The target is a HicB family protein from Bacillota: MKLSYYAVFQYDSDGICISFPDVPPALTCADNEPDGMKYAEEALELALHGMPVDEVPQASSAGQIAVSENQKLFLITAQLEERNGKLFGKNVVEL

The starting binder is a nanobody, numbered sequentially along its chain: QVQLVESGGGLVQPGRSLRLSCAASGYSGPFAYMAWYRQAPGKQRELVASIHFLGSTKYADSVKGRFTISRDNGKNTVYLQMNSLKPEDTAVYYCNVNSPFYWGQGTQVTVSS

A model of the two together, with the target as the first chain:
């Protein structure tokens, strides 16, 4: 199943800090936007892995997320499987 | 609460090696981002190396080819292998996870004759 959430990319002088308002454990960093997109998906998959399906957070719309001048929103989609009522991240399991 | 415990620092002669370790506890899952930073007296803290959960790495230009970052996701531990140490590598080395949120207390590395 595909699960999508907005990530907040915060641009500082030494890189990009990435967080998910709806998925607080999903946190990472990148040096540029292309890497940020890749790492944000990894962090989202990692945070959702093992979560019971009925505990999956509802996604906010872009209009529900306040951003500062040094922030951008990106919609990030993770692909997870459902097994026995829980989410499984394929890449998390293989590590 | 997340706790980070660094080890492996010390005083060594130029050209020698050290291996830093940082074990994370108080968090139920692996971290997406783990890194080593360093700060020399009178200088700003700088990124030395970082590693993402799926293995992508980044290095400061000054340490490329000499330092290697790695992680053990099963132990929630990040390592820094430091070879061919130089006096300019002298600093307090800090473990960081999910920057800027969680930092260790730091471990001193001194490279001197």
């Amino acid at each position: 199943m595909k699960l999508s959430y907005y990530a907040v990319f915060q641009y500082d002088s030494d890189g990009i800090c990435i967080s998910f308002p709806d998925v607080p454990p999903a946190l990472t960093c990148a040096d540029n936007e292309p890497d940020g997109m890749k790492y944000a998906e990894e962090a989202l998959e990692l945070a959702l892995h093992g979560m019971p399906v009925d505990e999956v957070p509802q996604a906010s719309s872009a209009g529900q997320i306040a951003v500062s001048e040094n922030q951008k929103l990106f919609l990030i989609t993770a692909q997870l499987e459902e097994r026995n009522g829980k989410l499984f991240g394929k890449n998390v399991v293989e590590l | 609460q997340v706790q980070l415990v660094e080890s492996g620092g010390g005083l060594v002669q130029p050209g020698r090696s050290l291996r830093l370790s940082c074990a994370a506890s108080g968090y139920s899952g692996p971290f997406a981002y783990m890194a080593w930073y360093r700060q020399a007296p009178g200088k700003q803290r700088e990124l030395v190396a970082s590693i993402h959960f799926l293995g992508s790495t980044k290095y400061a230009d000054s340490v490329k080819g000499r330092f290697t970052i790695s992680r053990d996701n099963g132990k929630n531990t990040v390592y820094l292998q430091m070879n061919s140490l130089k006096p300019e590598d002298t600093a307090v080395y800090y473990c960081n996870v999910n920057s800027p949120f969680y930092w260790g207390q730091g471990t001193q590395v001194t490279v001197s004759s």

All structures and effects here are computed rather than measured, with each outcome resting on a structure prediction model's score for the interface.

## Mutant 1

In the binder's CDR2, H52 hydrogen-bonds to target T28 and the C29 backbone and packs on Y39. What does H to Y at position 52 do?

Result: The predicted effect is neutral, so the starting design remains the baseline. Y52 keeps the backbone bond and Y39 contact and adds packing on C29. The T28 bond disappears, as does binder S56's bond to target K38, so gains and losses may cancel.

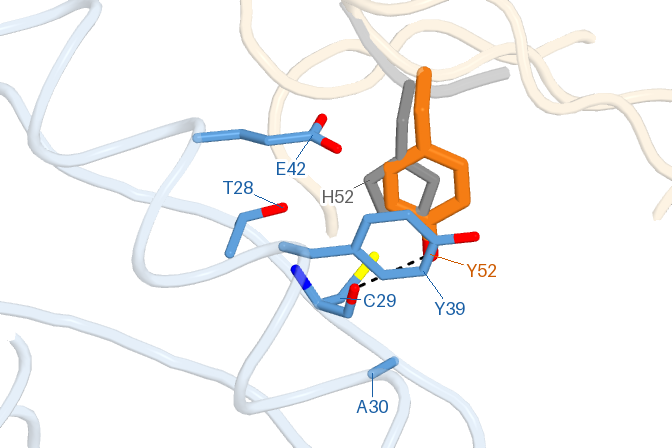
H to Y at position 52 near target T28, C29 and Y39, with the old side chain gray, the new one orange and target residues blue. Only one of the repeated predictions is pictured each time, with dashes for its possible hydrogen bonds; the text follows the consensus of the predictions, so the two can differ.

## Mutant 2

Binder A32, in CDR1, rests against the target's helical A43. How does A to P at position 32 fare?

Result: It is computed to be strongly unfavorable, and no reliable pose emerges. Proline's ring may crowd this spot or distort the loop.

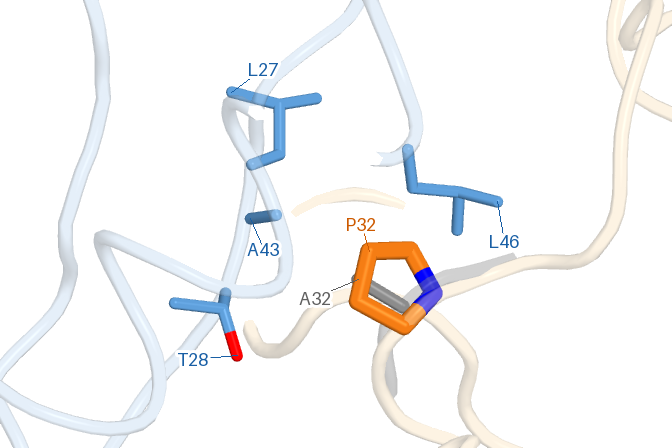
A to P at position 32, with target L27, T28, A43 and L46.

## Mutant 3

Binder L54 touches target E42, N91 and L95, while F101 in CDR3 lies on target L27. What follows from L to V at position 54 and F to L at position 101?

Result: Predicted affinity is lower, and the binder's placement is uncertain. Both smaller side chains may lose packing, but their effects cannot be separated.

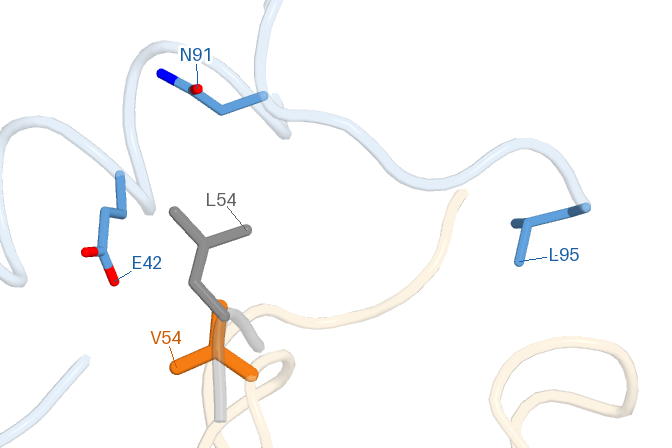
L to V at position 54, with target E42, N91 and L95.

## Mutant 4

Binder Y33 packs on target C29, L54 meets E42, N91 and L95, and S99 grazes C17 and C29. What comes of Y to L at position 33, L to N at position 54 and S to R at position 99?

Result: The mutant is far inferior by the score and has no dependable pose. Lost packing or a poorly accommodated arginine could be responsible.

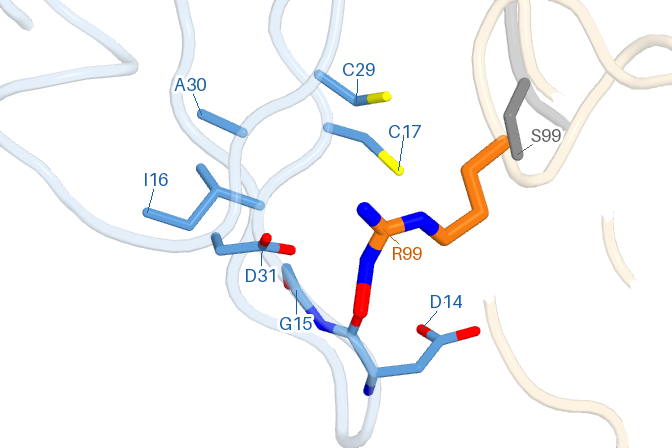
S to R at position 99, with target C17, C29, D31 and neighbors.

## Mutant 5

Near L54 and its contacts with target E42, N91 and L95, binder S56 hydrogen-bonds to target K38 and touches Y39. What do L to G at position 54 and S to D at position 56 do?

Result: The predicted effect is positive, and this becomes the baseline. The G54 backbone hydrogen-bonds to E42. D56 forms a salt bridge with K38 and both bonds to and packs on Y39. A carboxylate plausibly suits this lysine and tyrosine pair, though neither mutation is tested alone.

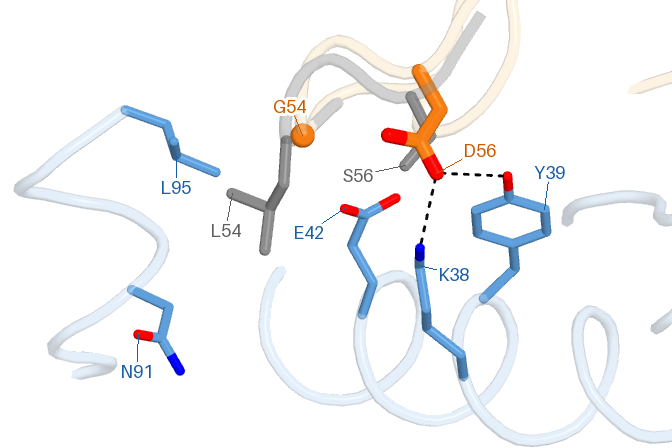
S to D at position 56 and L to G at position 54, with target K38, Y39, E42, N91 and L95.

## Mutant 6

Binder G54 bonds to target E42 through its backbone. Does G to A at position 54 matter?

Result: Predicted affinity is essentially unchanged, and G54 stays. Alanine makes the same backbone bond, which suggests there is room for a methyl group but little to gain from it.

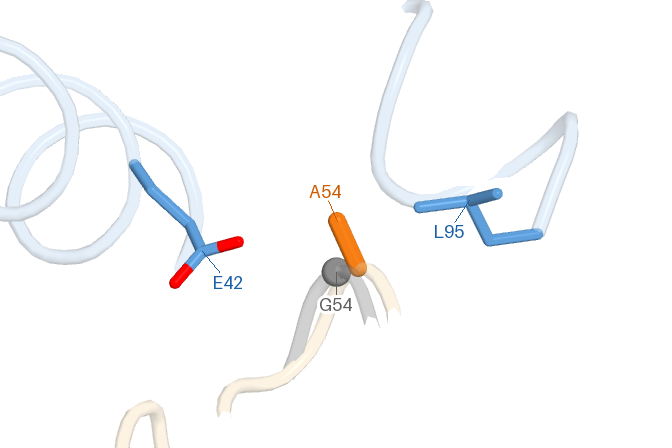
G to A at position 54, with target E42 and L95.

## Mutant 7

Binder S99 only brushes target C17 and T28. What is the effect of S to T at position 99?

Result: It is computed to be unfavorable. Yet T99 hydrogen-bonds to the backbone of target P25 and L27 and packs on P25, A26 and A47. These added contacts do not explain the decline.

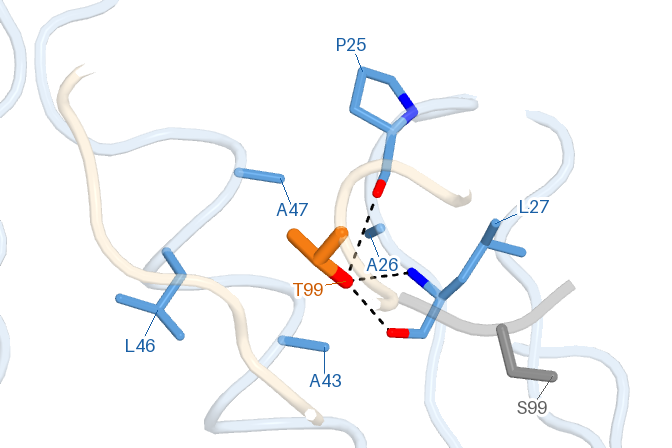
S to T at position 99 near target P25, A26, L27 and A47, with the old binder laid onto the new pose.

## Mutant 8

Binder A32 sits on target A43, F53 packs on L46, V92 and L95, and K58 forms a salt bridge with D31. What happens with A to L at position 32, F to N at position 53 and K to H at position 58?

Result: Predicted affinity is much lower, with no trustworthy pose. Crowding at A43, lost hydrophobic packing and a weakened charge pair are all possible causes.

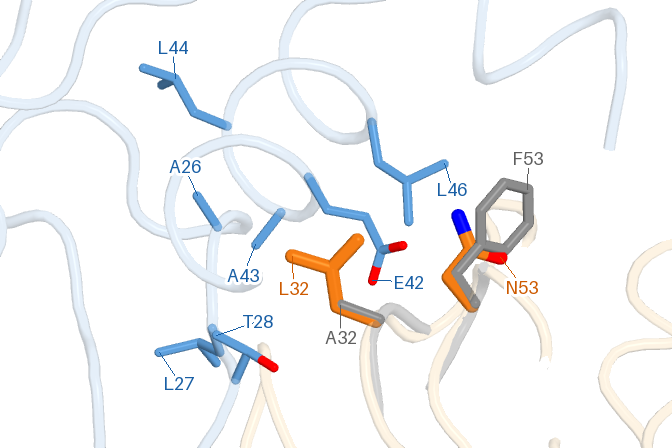
A to L at position 32 and F to N at position 53, laid onto the earlier pose near target E42, A43 and L46.

## Mutant 9

Binder H52 contacts the target's C29 backbone and Y39, D56 engages K38 and Y39, and F101 covers L27. How do H to Q at position 52, D to P at position 56 and F to V at position 101 fare?

Result: The predicted effect is strongly negative, and the model cannot place the binder with confidence. Removing aromatic rings and the partner for K38 together may cost too much.

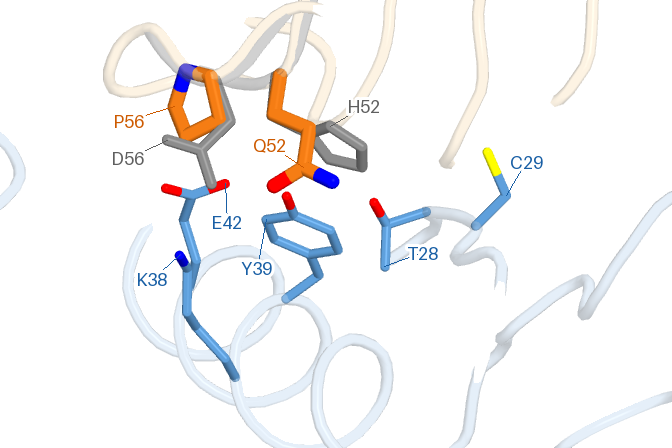
H to Q at position 52 and D to P at position 56, laid onto the earlier pose near target C29, K38 and Y39.

## Mutant 10

Binder P30 packs on target L46, Y33 on C29, and D56 pairs with K38 and Y39. What about P to L at position 30, Y to N at position 33 and D to S at position 56?

Result: This is computed to be highly unfavorable, without a settled pose. Serine was tolerated in the starting design, so the CDR1 mutations may contribute, perhaps by loosening the loop or uncovering C29.

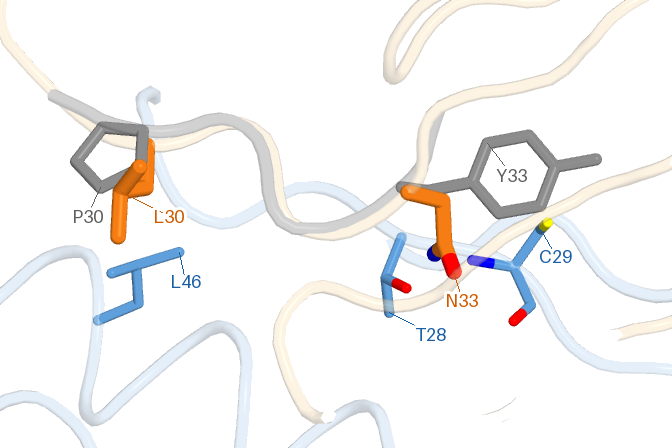
P to L at position 30 and Y to N at position 33, laid onto the earlier pose near target T28, C29 and L46.

## Mutant 11

Binder G29 has no steady contact, H52 meets the target's C29 backbone and Y39, and F53 packs on L46, V92 and L95. What follows from G to F at position 29, H to Y at position 52 and F to Y at position 53?

Result: The mutant is superior by the score, and all three mutations enter the baseline. F29 reaches target P25, and Y52 adds packing on C29. Y53 packs on E42, L46 and V92 and hydrogen-bonds to the V93 backbone. Since Y52 was neutral earlier, the gain may come from F29, Y53 or both.

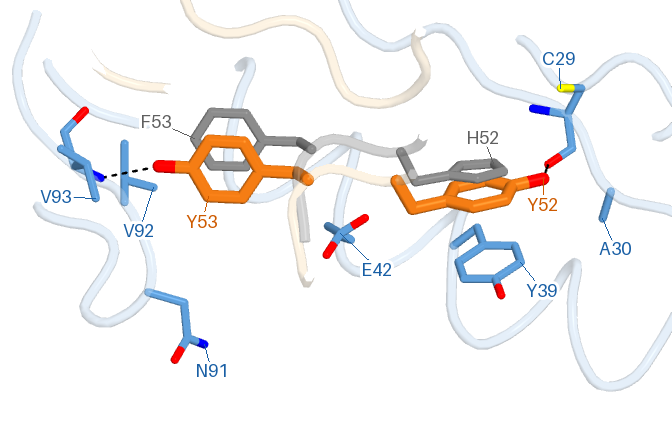
F to Y at position 53 and H to Y at position 52, with target C29, Y39, E42, V92 and V93.

## Mutant 12

Binder Y52 contacts target C29 and Y39, and N98 touches L27. What do Y to H at position 52 and N to A at position 98 do?

Result: The score is about level, and the baseline stands. H52 retains the C29 backbone bond and Y39 packing, while A98 still touches L27. Either ring seems adequate at 52, and the amide at 98 appears dispensable.

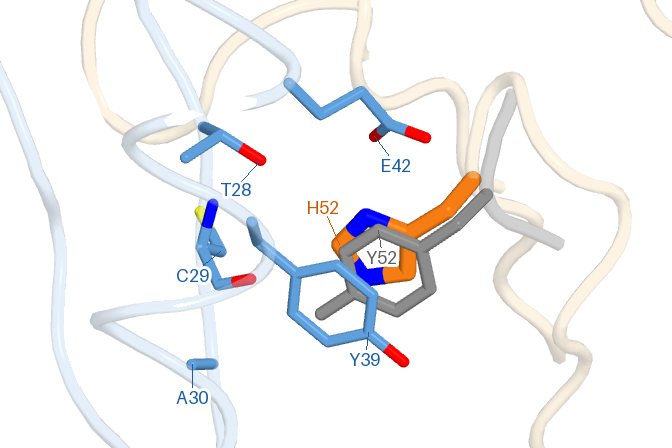
Y to H at position 52, with target T28, C29 and Y39.

## Mutant 13

Binder Y52 and Y53 bond to the backbone of target C29 and V93, respectively, and G54 bonds to E42. What comes of Y to H at position 52, Y to F at position 53 and G to L at position 54?

Result: Predicted affinity is far lower, and no convincing pose is found. These residues all served in the starting design, so their fit apparently depends on context, which now includes binder F29 and D56.

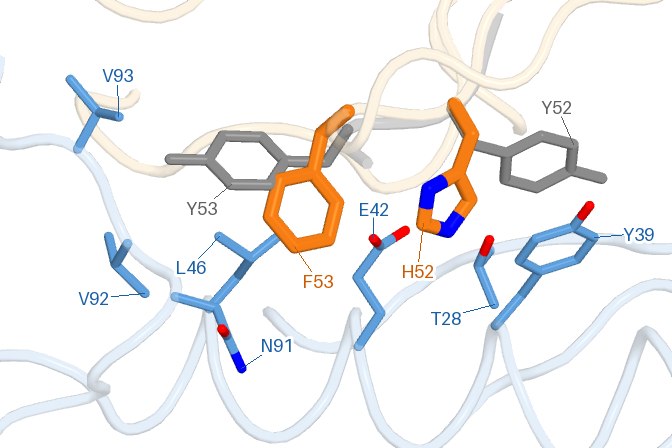
Y to F at position 53 and Y to H at position 52, laid onto the earlier pose near target Y39, E42, L46 and V93.

## Mutant 14

Binder S28 skims target L95, K58 pairs with D31, and S99 lightly touches C17, T28 and C29. How do S to M at position 28, K to M at position 58 and S to L at position 99 fare?

Result: The predicted effect is sharply negative. The binder docks differently, with M58 on target V93 and E94, M28 lacking a steady partner and L99 grazing T28. Losing the salt bridge or adding bulk at 99 may unseat it.

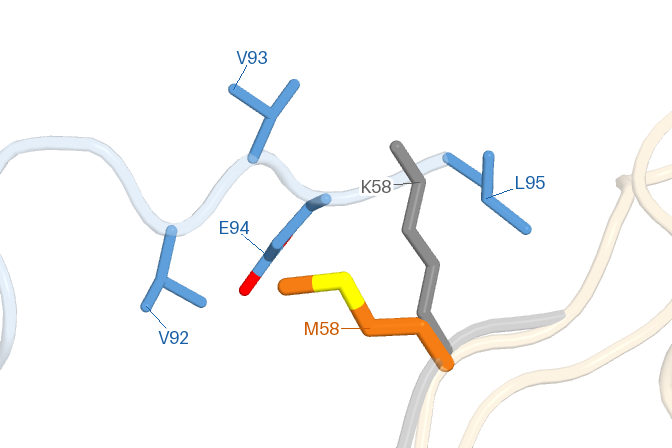
K to M at position 58 near target V93 and E94, with the old binder laid onto the new pose.

## Mutant 15

Binder Y53 packs on target E42, L46 and V92 and bonds to the V93 backbone. What does Y to M at position 53 do?

Result: It is inferior by the score. M53 keeps L46 and V92 but loses the E42 contact and the hydrogen bond, suggesting that this site rewards more than hydrophobic packing.

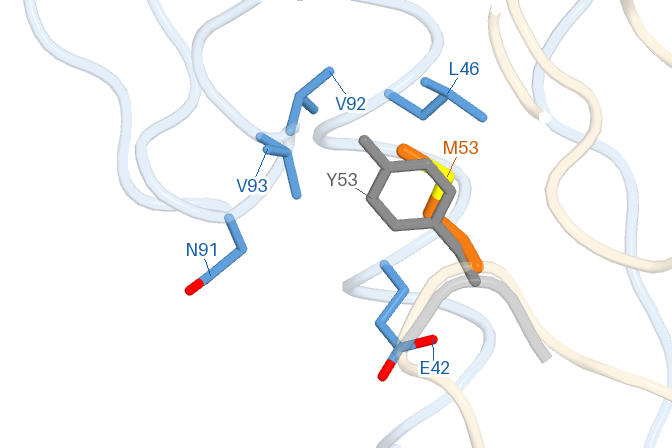
Y to M at position 53, with target E42, L46, V92 and V93.

## Mutant 16

Binder Y52 lies on target C29 and Y39, and Y53 spans E42, L46, V92 and V93. What happens with Y to W at position 52 and Y to F at position 53?

Result: The pair is computed to be very unfavorable. The pose changes, leaving W52 without steady contact and F53 on target C29. Tryptophan may be too large, and the missing hydroxyl at 53 may add to the cost.

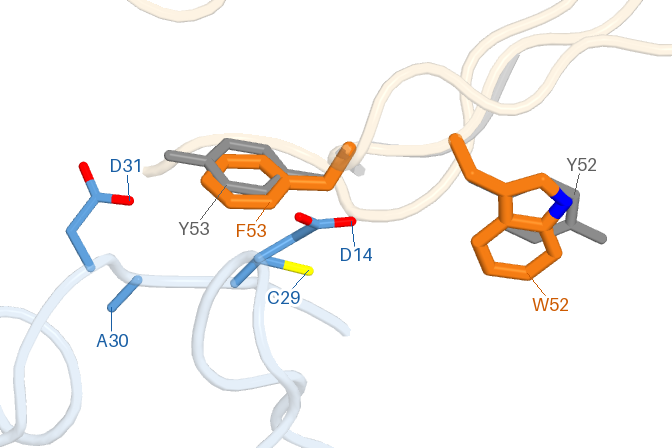
Y to F at position 53 and Y to W at position 52 near target C29, A30 and D31, with the old binder laid onto the new pose.

## Mutant 17

Binder N98 touches target L27, and S99 sits at the edge of C17, T28 and C29. What about N to L at position 98 and S to L at position 99?

Result: Predicted affinity is much lower, and the pose is unresolved. Two leucines may overcrowd the space beside the target's strands.

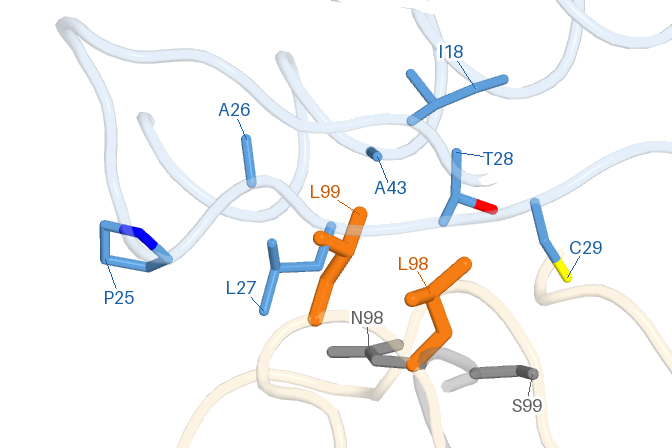
S to L at position 99 and N to L at position 98, laid onto the earlier pose near target L27, T28 and C29.

## Mutant 18

Binder S99 makes only glancing contact with target C17, T28 and C29. What is the effect of S to G at position 99?

Result: It is computed to be favorable, and G99 joins the baseline. Glycine itself only grazes C29, but binder Y27 now packs on target P25 and bonds to its backbone, and binder Y102 reaches L27. Binder P30 loses L46 and Y53 loses V92. A smaller, more flexible residue may let its neighbors settle better.

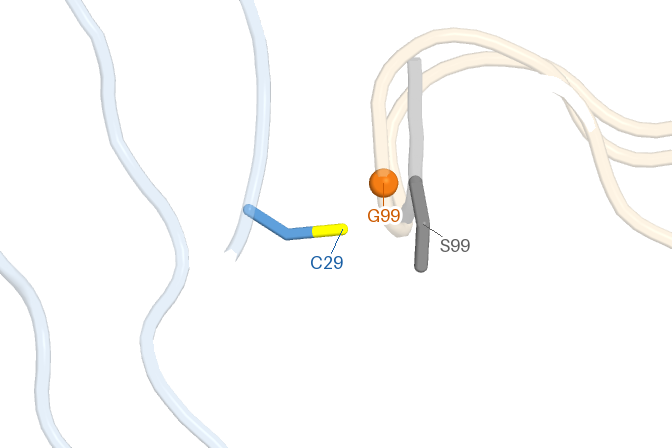
S to G at position 99, with target C29.

## Mutant 19

Binder G99 has just a faint contact with target C29. How does G to V at position 99 fare?

Result: The predicted effect is negative, so G99 stays. V99 finds no steady partner. Binder Y53 regains target V92 but loses a bond to the N91 backbone, and Y27 lets go of P25. As with threonine, a branched side chain may disturb the loop's fit.

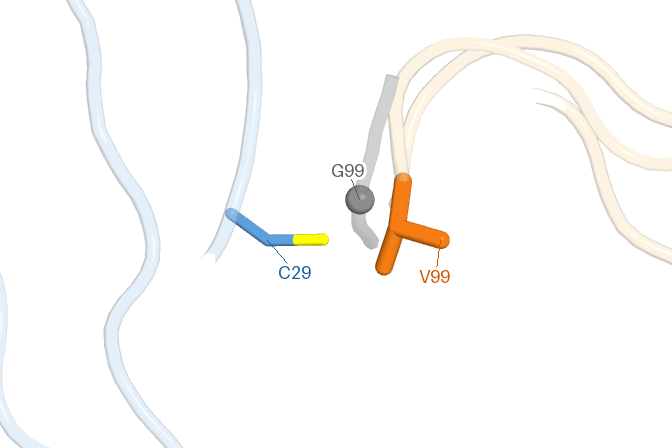
G to V at position 99, with target C29.

## What the target wants

The best design is mutant 18, far superior to the start by the score and with a confidently predicted interface: QVQLVESGGGLVQPGRSLRLSCAASGYSFPFAYMAWYRQAPGKQRELVASIYYGGDTKYADSVKGRFTISRDNGKNTVYLQMNSLKPEDTAVYYCNVNGPFYWGQGTQVTVSS

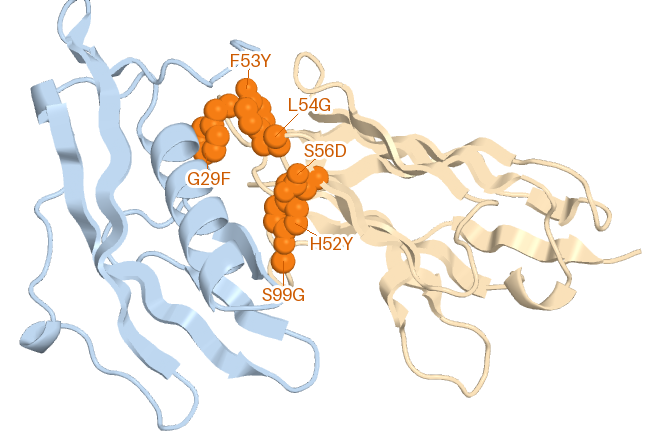
The whole final complex, with the target pale blue, the binder pale orange and side chains that differ from the start as orange spheres.

The predictions favor a CDR2 that combines rings with matched charges. Binder position 52 takes tyrosine or histidine against target Y39 and the C29 backbone. Position 53 favors tyrosine, which packs on E42 and L46 and bonds to the backbone of N91 and V93. Glycine or alanine at 54 offers its backbone to E42. Acidic D56 meets target K38 and Y39, and basic K58 meets target D31.

The favored design also covers the target's nonpolar surface. Binder Y27 and F29 lie on P25, with F29 extending to L46 and A47. Binder P30 touches L95, the small A32 fits against A43, Y33 covers C29, and F101 and Y102 pack on L27. Most of these are untested individually. Position 99 does best as glycine, apparently by making room for its neighbors.

The predictions argue against proline at 32, methionine at 53 and branched residues at 99. Tryptophan at 52, bulkier residues at 98 and 99, and removal of the charges at 56 or 58 also look risky, although they appear only alongside other mutations.